An arginine projects from a helix of the DUF3572 domain-containing protein of Flavimaribacter sediminis, the target here, one turn away from an alanine and a leucine. The starting antibody Fv covered this charged and greasy stretch and reached as far as the final proline of the target sequence, which may represent one domain of the protein. All structures and changes in binding were computed, and none has been checked by experiment.

Target sequence: MALCADILSWISANEEMMSRFWALSGLTPETLRDAAAQPGFAAGVFDFLANHEPTLLAYCEDRQISPQTIVNAWYSENGGPLPGANP

Starting Fv: VH: QVQLVESGGGVVQPGRSLRLSCAASGFTFSKYFMHWVRQAPGKGLEWVAIIWYDGSQKYYADSVKGRFTISRDNSKNTLHLQMNSLRAEDTAIYYCARAAGGIGILQHPWDMAVWGQGTTVTVSS VL: QSVLTQPPSVSEAPRQRVTISCSGSSSNSRHLVINWYQQFPGKAPKLLIYYDDERASGVSDRFSGSKSGTSASLAISGLQSEDEAYYYCAAIDALRQTVVFGGGTKLTVL

Structure prediction before any mutation:
């Protein structure tokens, strides 16, 4: 869960990333705390990165880690790519 | 087969009311955010309203706020738009649209992935 | 509230590449997420691009989206006659819970 918290910190430090996160999730600052207490929250945070290669690469560049680390965390939380997740 | 079918359009005078319906089939309706989008004759698209999958939240374009009400009945798989105090500028084809949906917290509420064919509302004297 | 400006029309020859611009006039346009829709005459719109640059399911890789600052672009390569349609950008303002469409661009393939 330290990885999930770091991703959220990275998102919150960038207004563009925050706006994208709200747009994809339908969450708001007011609802985030309750959502974070729910099962599946970490999976969604990893999915936010893993489903969008430019965002994934930007995070990994900033943190000096391999994209495979995020992909592995994503598989660990979701059991692999989720069918029908894309429009 | 995922399908959205609008109904309830017609010709009405200014100041009158009209209620649009959208029948959904082929998917679990209660899992999806829903929208109304309209298009005046020969004009572009205009977003009208969104409703949460559980009906708990509703938001409207400024042009219709206070006059239109979006609602849903998840037990009947229907979306509605109550249009009051109609004006000539409300003349349009009204589309029902379903959000893309997703798993977990990423529900893509603003990505309108499935559309009906529309129902026509004409407001004229 | 934000105004999205698109050229009213663009045209290009078959097999060439065209870009359709979408510009915001609001100081907050940089934060907005851009979607693109295609609409053939008499038909409902179809989602092409979401999240600035992701293709929707079943959309050809000839279509690509990009965003830089307050401007977004839809590029169509290898133009075909069946690409003739109206193209709309849409800006999502999740903080205000609104979507604004651009005025639309008619693409003609000469």

Numbering runs sequentially along each chain. Antibody residues are labelled heavy or light, and the rest belong to the target. Initially, the light chain met Arg20 and its neighbors, while CDR-H3 set heavy Ile105 and Leu106 into a largely hydrophobic patch around Phe21, Leu24, Phe41 and Phe48. Each design was made from, and compared with, the best so far, called the template.

The first design changed light tyrosine 51 to tryptophan and light alanine 94 to tyrosine, and computed binding went down sharply. Light Tyr51, in CDR-L2, had rested against Arg20, Leu24 and His52, and light Ala94, in CDR-L3, against Trp22 and Ala23. No reliable complex emerged. Both edits added bulk at occupied sites, so crowding is plausible, but neither could be blamed individually.

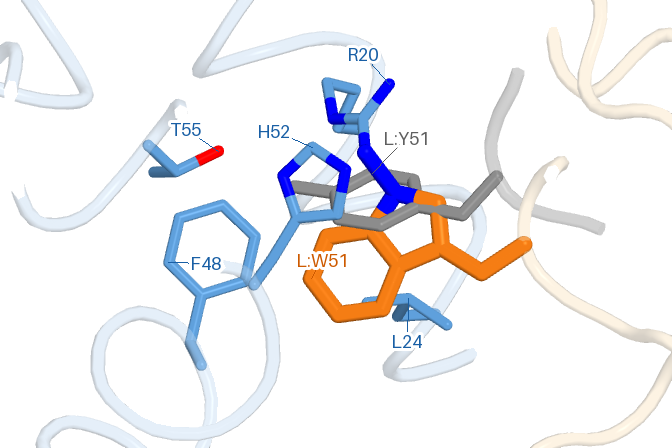
Light tyrosine 51 to tryptophan near Arg20, Leu24 and His52, with the old side chain gray, the new one orange and target residues blue. Only one of the repeated predictions is pictured each time, with dashes for its possible hydrogen bonds; the discussion ignores those that don't recur across predictions.

Changing heavy isoleucine 103 to arginine, in CDR-H3, increased predicted affinity. The isoleucine had only grazed Leu82 and Pro83. The arginine formed a salt bridge with Asp47, hydrogen-bonded to the Gly80 backbone and lay against Asn78 and Leu82. Its long, positively charged side chain apparently gained more than was lost elsewhere, including a hydrogen bond from light Tyr50 to Asn86. This design became the template.

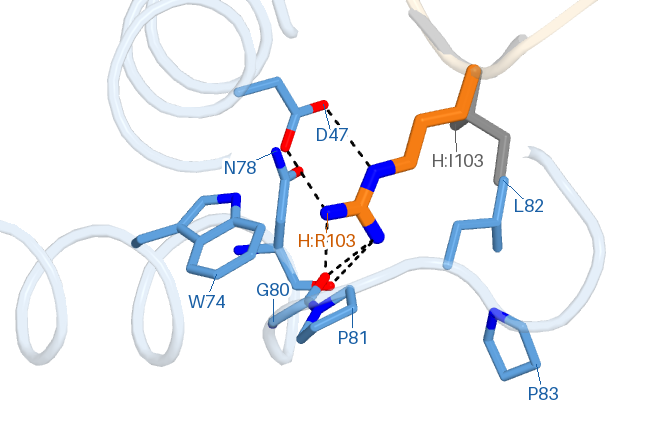
Heavy isoleucine 103 to arginine beside Asp47, Asn78, Gly80 and Leu82.

Together, heavy alanine 100 to leucine, light alanine 56 to proline and light leucine 95 to serine were predicted to be harmless, though no improvement. Heavy residue 100 left Pro87 and merely brushed Ala85, light residue 56 lost its faint touch on Pro87, and light residue 95 let go of Pro29. Light Ser57 exchanged its backbone hydrogen bond to Pro87 for contact with Asn86. These peripheral contacts seemed negotiable, and the template stayed.

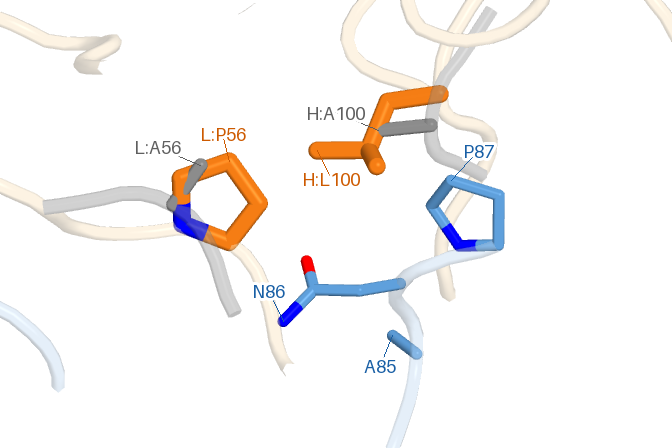
Heavy alanine 100 to leucine and light alanine 56 to proline near Ala85, Asn86 and Pro87.

The next design combined heavy alanine 100 to glutamine, heavy aspartate 111 to serine and light isoleucine 92 to leucine, and was expected to reduce affinity greatly. Light Leu92 sat more firmly on Ala23, but both heavy positions lost touch with Pro87, as did light Tyr50. Light His31 also lost its hydrogen bonds to Glu15 and Ser19. Losses so far apart suggest a shifted fit, without showing which edit caused it.

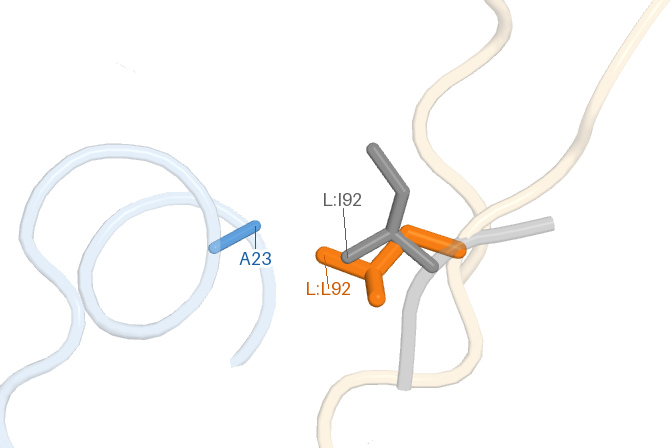
Light isoleucine 92 to leucine next to Ala23.

With heavy glycine 102 to leucine, heavy leucine 106 to proline and light leucine 32 to threonine, predicted affinity decreased steeply. Heavy Gly102 and light Leu32 had been marginal contacts, whereas heavy Leu106 had nestled among Leu24, Ser25, Asp47 and Phe48. Proline would shorten that side chain and constrain the loop, making it a natural suspect. However, the design could not be placed dependably on the target, and the edits were not separated.

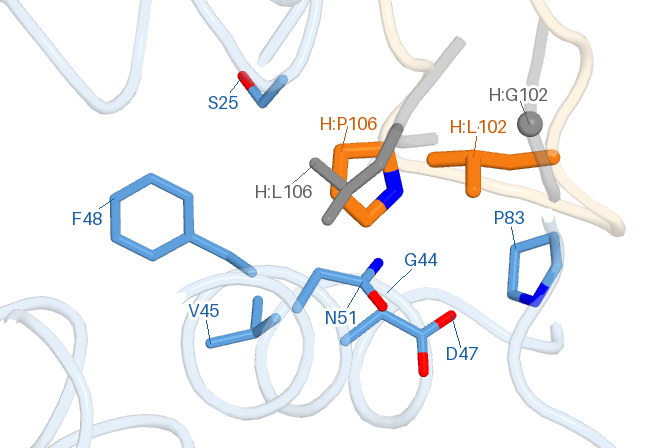
Heavy leucine 106 to proline and glycine 102 to leucine, with Ser25, Asp47, Phe48 and Pro83.

Heavy arginine 103 to isoleucine, paired with heavy isoleucine 105 to asparagine, was predicted to be harmful. The reversion gave up the Asp47 salt bridge and left heavy Ile103 against Asn86. Heavy Asn105 hydrogen-bonded to Asp47 and Asn78, but abandoned the isoleucine's contacts with Phe21, Phe41 and Gly44. Since arginine had already outperformed isoleucine at heavy 103, the asparagine's own effect remained uncertain.

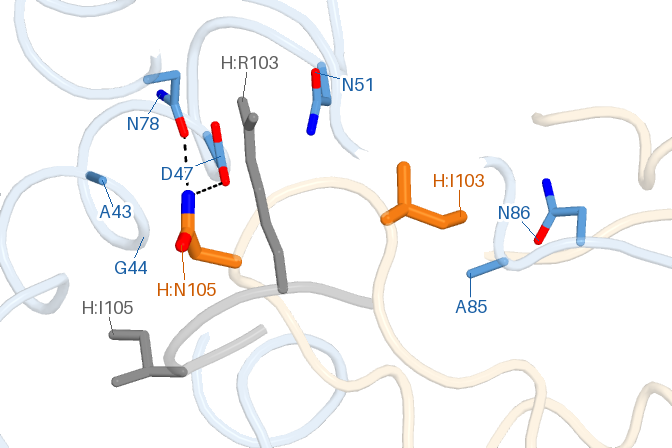
Heavy isoleucine 105 to asparagine and arginine 103 to isoleucine near Asp47, Asn78 and Asn86, with the old binder laid onto the new pose.

Computed binding went down when light histidine 31, in CDR-L1, was changed to lysine. The lysine replaced a hydrogen bond to Glu15 with a salt bridge and kept the backbone bond to Ser19. The contacts do not explain the decline, although a flexible charge pair competing with water may contribute little.

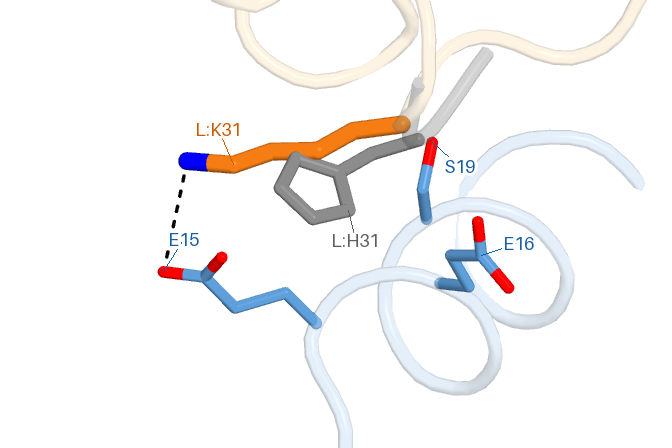
Light histidine 31 to lysine beside Glu15, Glu16 and Ser19.

Light tyrosine 51 to valine was expected to enhance affinity. The smaller residue gave up His52, stayed against Arg20 and Leu24, and added a hydrogen bond from its backbone to Arg20. That arginine also switched its salt bridge from light Asp52 to light Glu54. Removing the ring probably gave Arg20 room to settle against the loop, and the valine was carried forward.

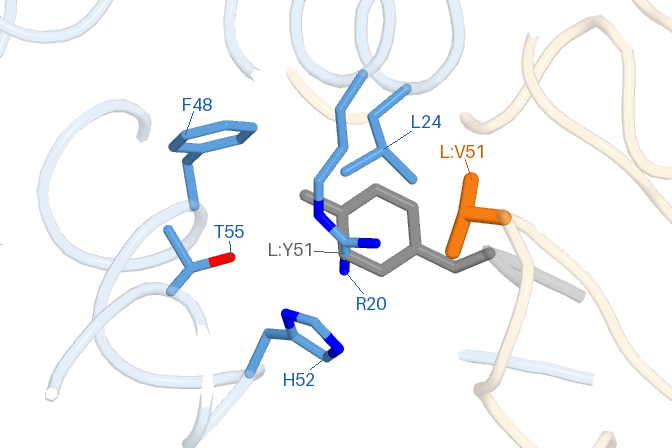
Light tyrosine 51 to valine near Arg20, Leu24 and His52.

Changing light valine 51 to phenylalanine decreased predicted affinity. Contact with His52 returned, the backbone bond to Arg20 disappeared, and the salt bridge reverted to light Asp52. Phenylalanine thus behaved like tyrosine, suggesting that the ring, rather than the hydroxyl, had been the obstacle. The valine remained.

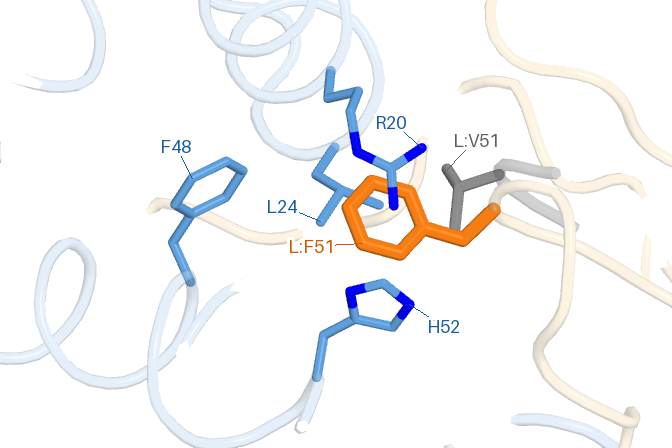
Light valine 51 to phenylalanine among Arg20, Leu24, Phe48 and His52.

The pairing of heavy alanine 113 to aspartate with light valine 51 to arginine was predicted to be very harmful. No trustworthy binding arrangement was found. Heavy Ala113 had scarcely reached Pro87, while light Val51 had lain directly against Arg20 and Leu24. An arginine there would add bulk and set like charges together, a plausible cause, though the aspartate may have contributed.

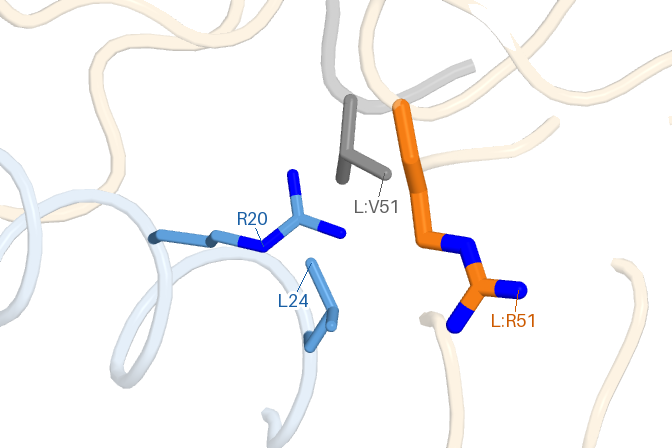
Light valine 51 to arginine next to Arg20 and Leu24.

Computed binding went far down with heavy proline 109 to lysine and light histidine 31 to phenylalanine, and again the model gave no convincing complex. Heavy Pro109 had fitted against Ser25 and Gly26, and its rigid ring may have helped shape CDR-H3. Phenylalanine could not reproduce the histidine's side-chain hydrogen bond to Glu15. Either loss might have mattered.

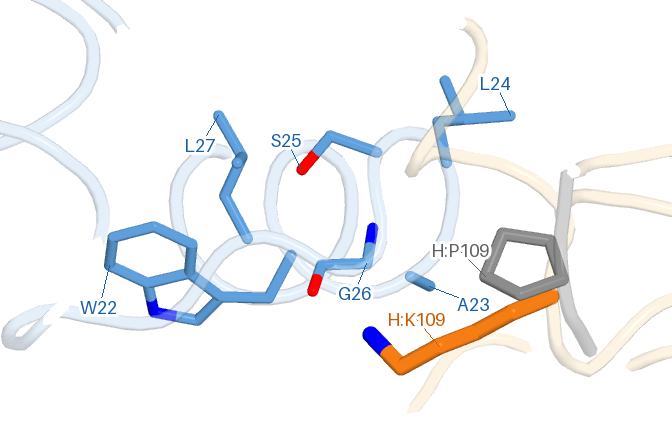
Heavy proline 109 to lysine near Ser25 and Gly26, with the variant laid onto the earlier design's pose.

Light serine 57 to alanine left predicted affinity about the same. The hydrogen bond to Pro87 ran between backbones, so it survived removal of the hydroxyl. An added contact with Asn86 brought no evident benefit, and the edit was not kept.

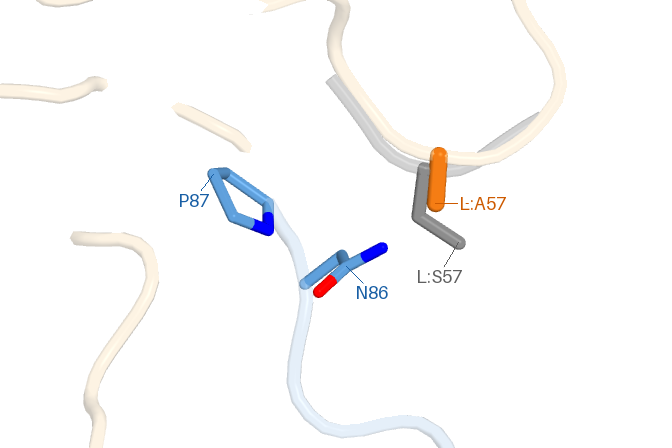
Light serine 57 to alanine beside Asn86 and Pro87.

Light glutamate 54 to tyrosine and light glutamine 97 to arginine were jointly predicted to be helpful. The glutamate had paired with Arg20 and touched His52. The tyrosine hydrogen-bonded to Arg20 and spread across Arg20, Leu24 and His52, a mixed surface that suits a ring with a polar tip. Light residue 97 only skimmed Thr28, before and after. The contacts point toward the tyrosine, but it was not tested alone, and both edits entered the template.

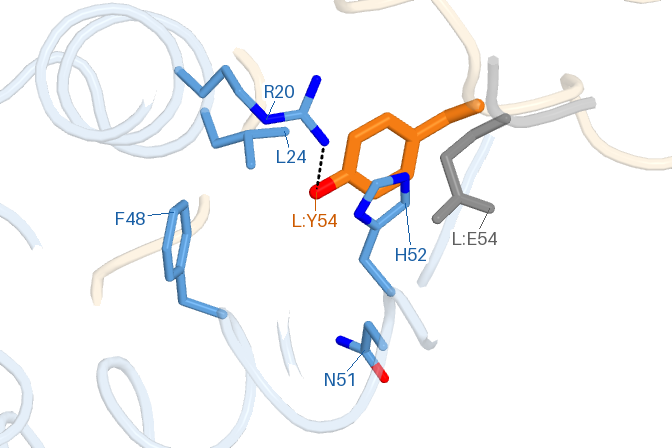
Light glutamate 54 to tyrosine near Arg20, Leu24 and His52.

Computed binding held roughly level after light aspartate 53 was changed to tyrosine. A salt bridge to Arg20 and a hydrogen bond to His52 gave way to packing against both and a hydrogen bond to Thr55. The exchange appeared even, and the aspartate stayed.

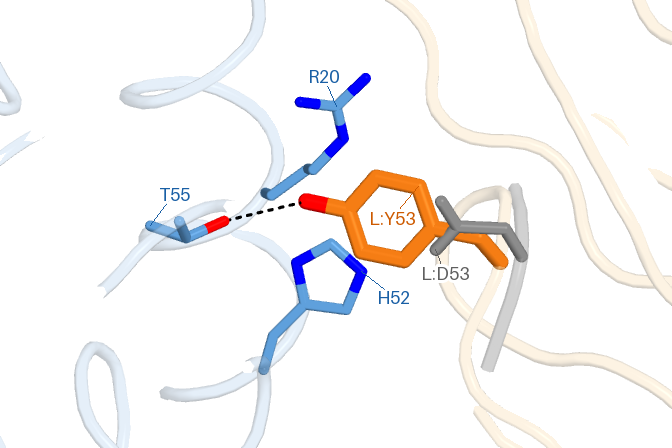
Light aspartate 53 to tyrosine beside Arg20, His52 and Thr55.

Predicted affinity increased with heavy phenylalanine 33 to histidine, light histidine 31 to lysine and light alanine 94 to proline. Heavy residue 33, in CDR-H1, had no lasting target contact in either form. Light Lys31 touched Glu15 without the histidine's hydrogen bond, light Pro94 kept the contacts with Trp22 and Ala23, and light Arg97 gained a hydrogen bond to the Gly26 backbone. Proline may have steadied CDR-L3, but no edit could be credited alone. The lysine, unfavorable by itself earlier, may have been offset by its companions or have suited the newer template. All three were kept.

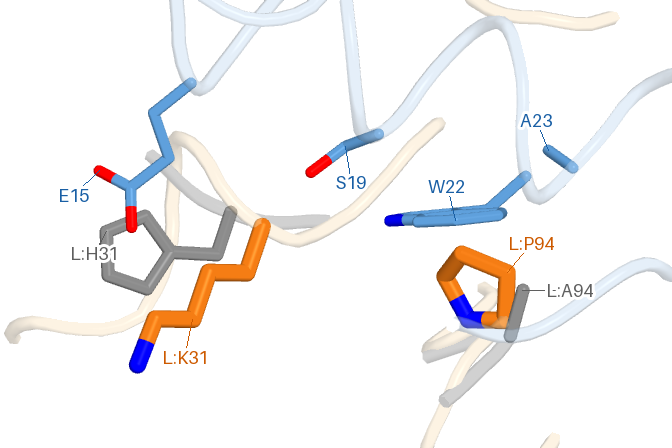
Light alanine 94 to proline and histidine 31 to lysine, with Glu15, Ser19, Trp22 and Ala23.

This design was the best overall, with computed binding far above the start and a confidently modelled interface. Its changes were heavy His33 and Arg103 and light Lys31, Val51, Tyr54, Pro94 and Arg97.

Final Fv: VH: QVQLVESGGGVVQPGRSLRLSCAASGFTFSKYHMHWVRQAPGKGLEWVAIIWYDGSQKYYADSVKGRFTISRDNSKNTLHLQMNSLRAEDTAIYYCARAAGGRGILQHPWDMAVWGQGTTVTVSS VL: QSVLTQPPSVSEAPRQRVTISCSGSSSNSRKLVINWYQQFPGKAPKLLIYVDDYRASGVSDRFSGSKSGTSASLAISGLQSEDEAYYYCAAIDPLRRTVVFGGGTKLTVL

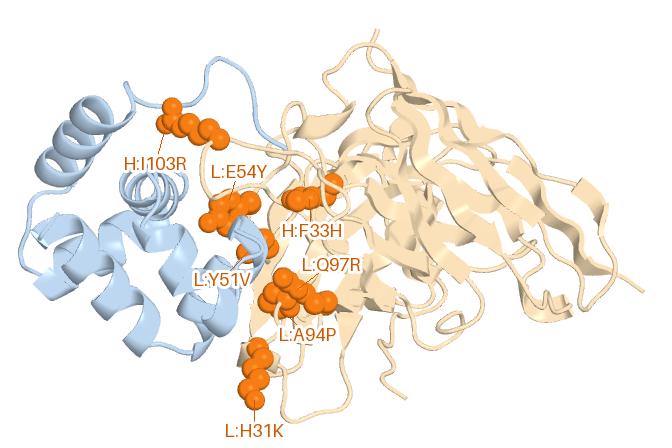
The final complex, with the target pale blue, the binder pale orange and side chains that differ from the start as orange spheres.

For this target, the predictions favored hydrophobic side chains at heavy 105 and 106 over the phenylalanine-rich patch, with the neighboring CDR-H3 backbone bonded to Leu24 and a proline at heavy 109, although these features were never tested singly. The clearest preferences were for arginine at heavy 103, reaching Asp47, and a compact valine at light 51, leaving space for Arg20. Around that arginine, light 53 accepted aspartate or tyrosine, and tyrosine at light 54 belonged to an improved design. Alanine or proline fitted light 94, against Trp22 and Ala23. The predictions argued against rings at light 51 and, less certainly, against positive charge there or bulk at light 94. They also cautioned against adding a salt bridge for its own sake, since the one at Asp47 came with a computed gain and the one from light Lys31 to Glu15 with a computed loss.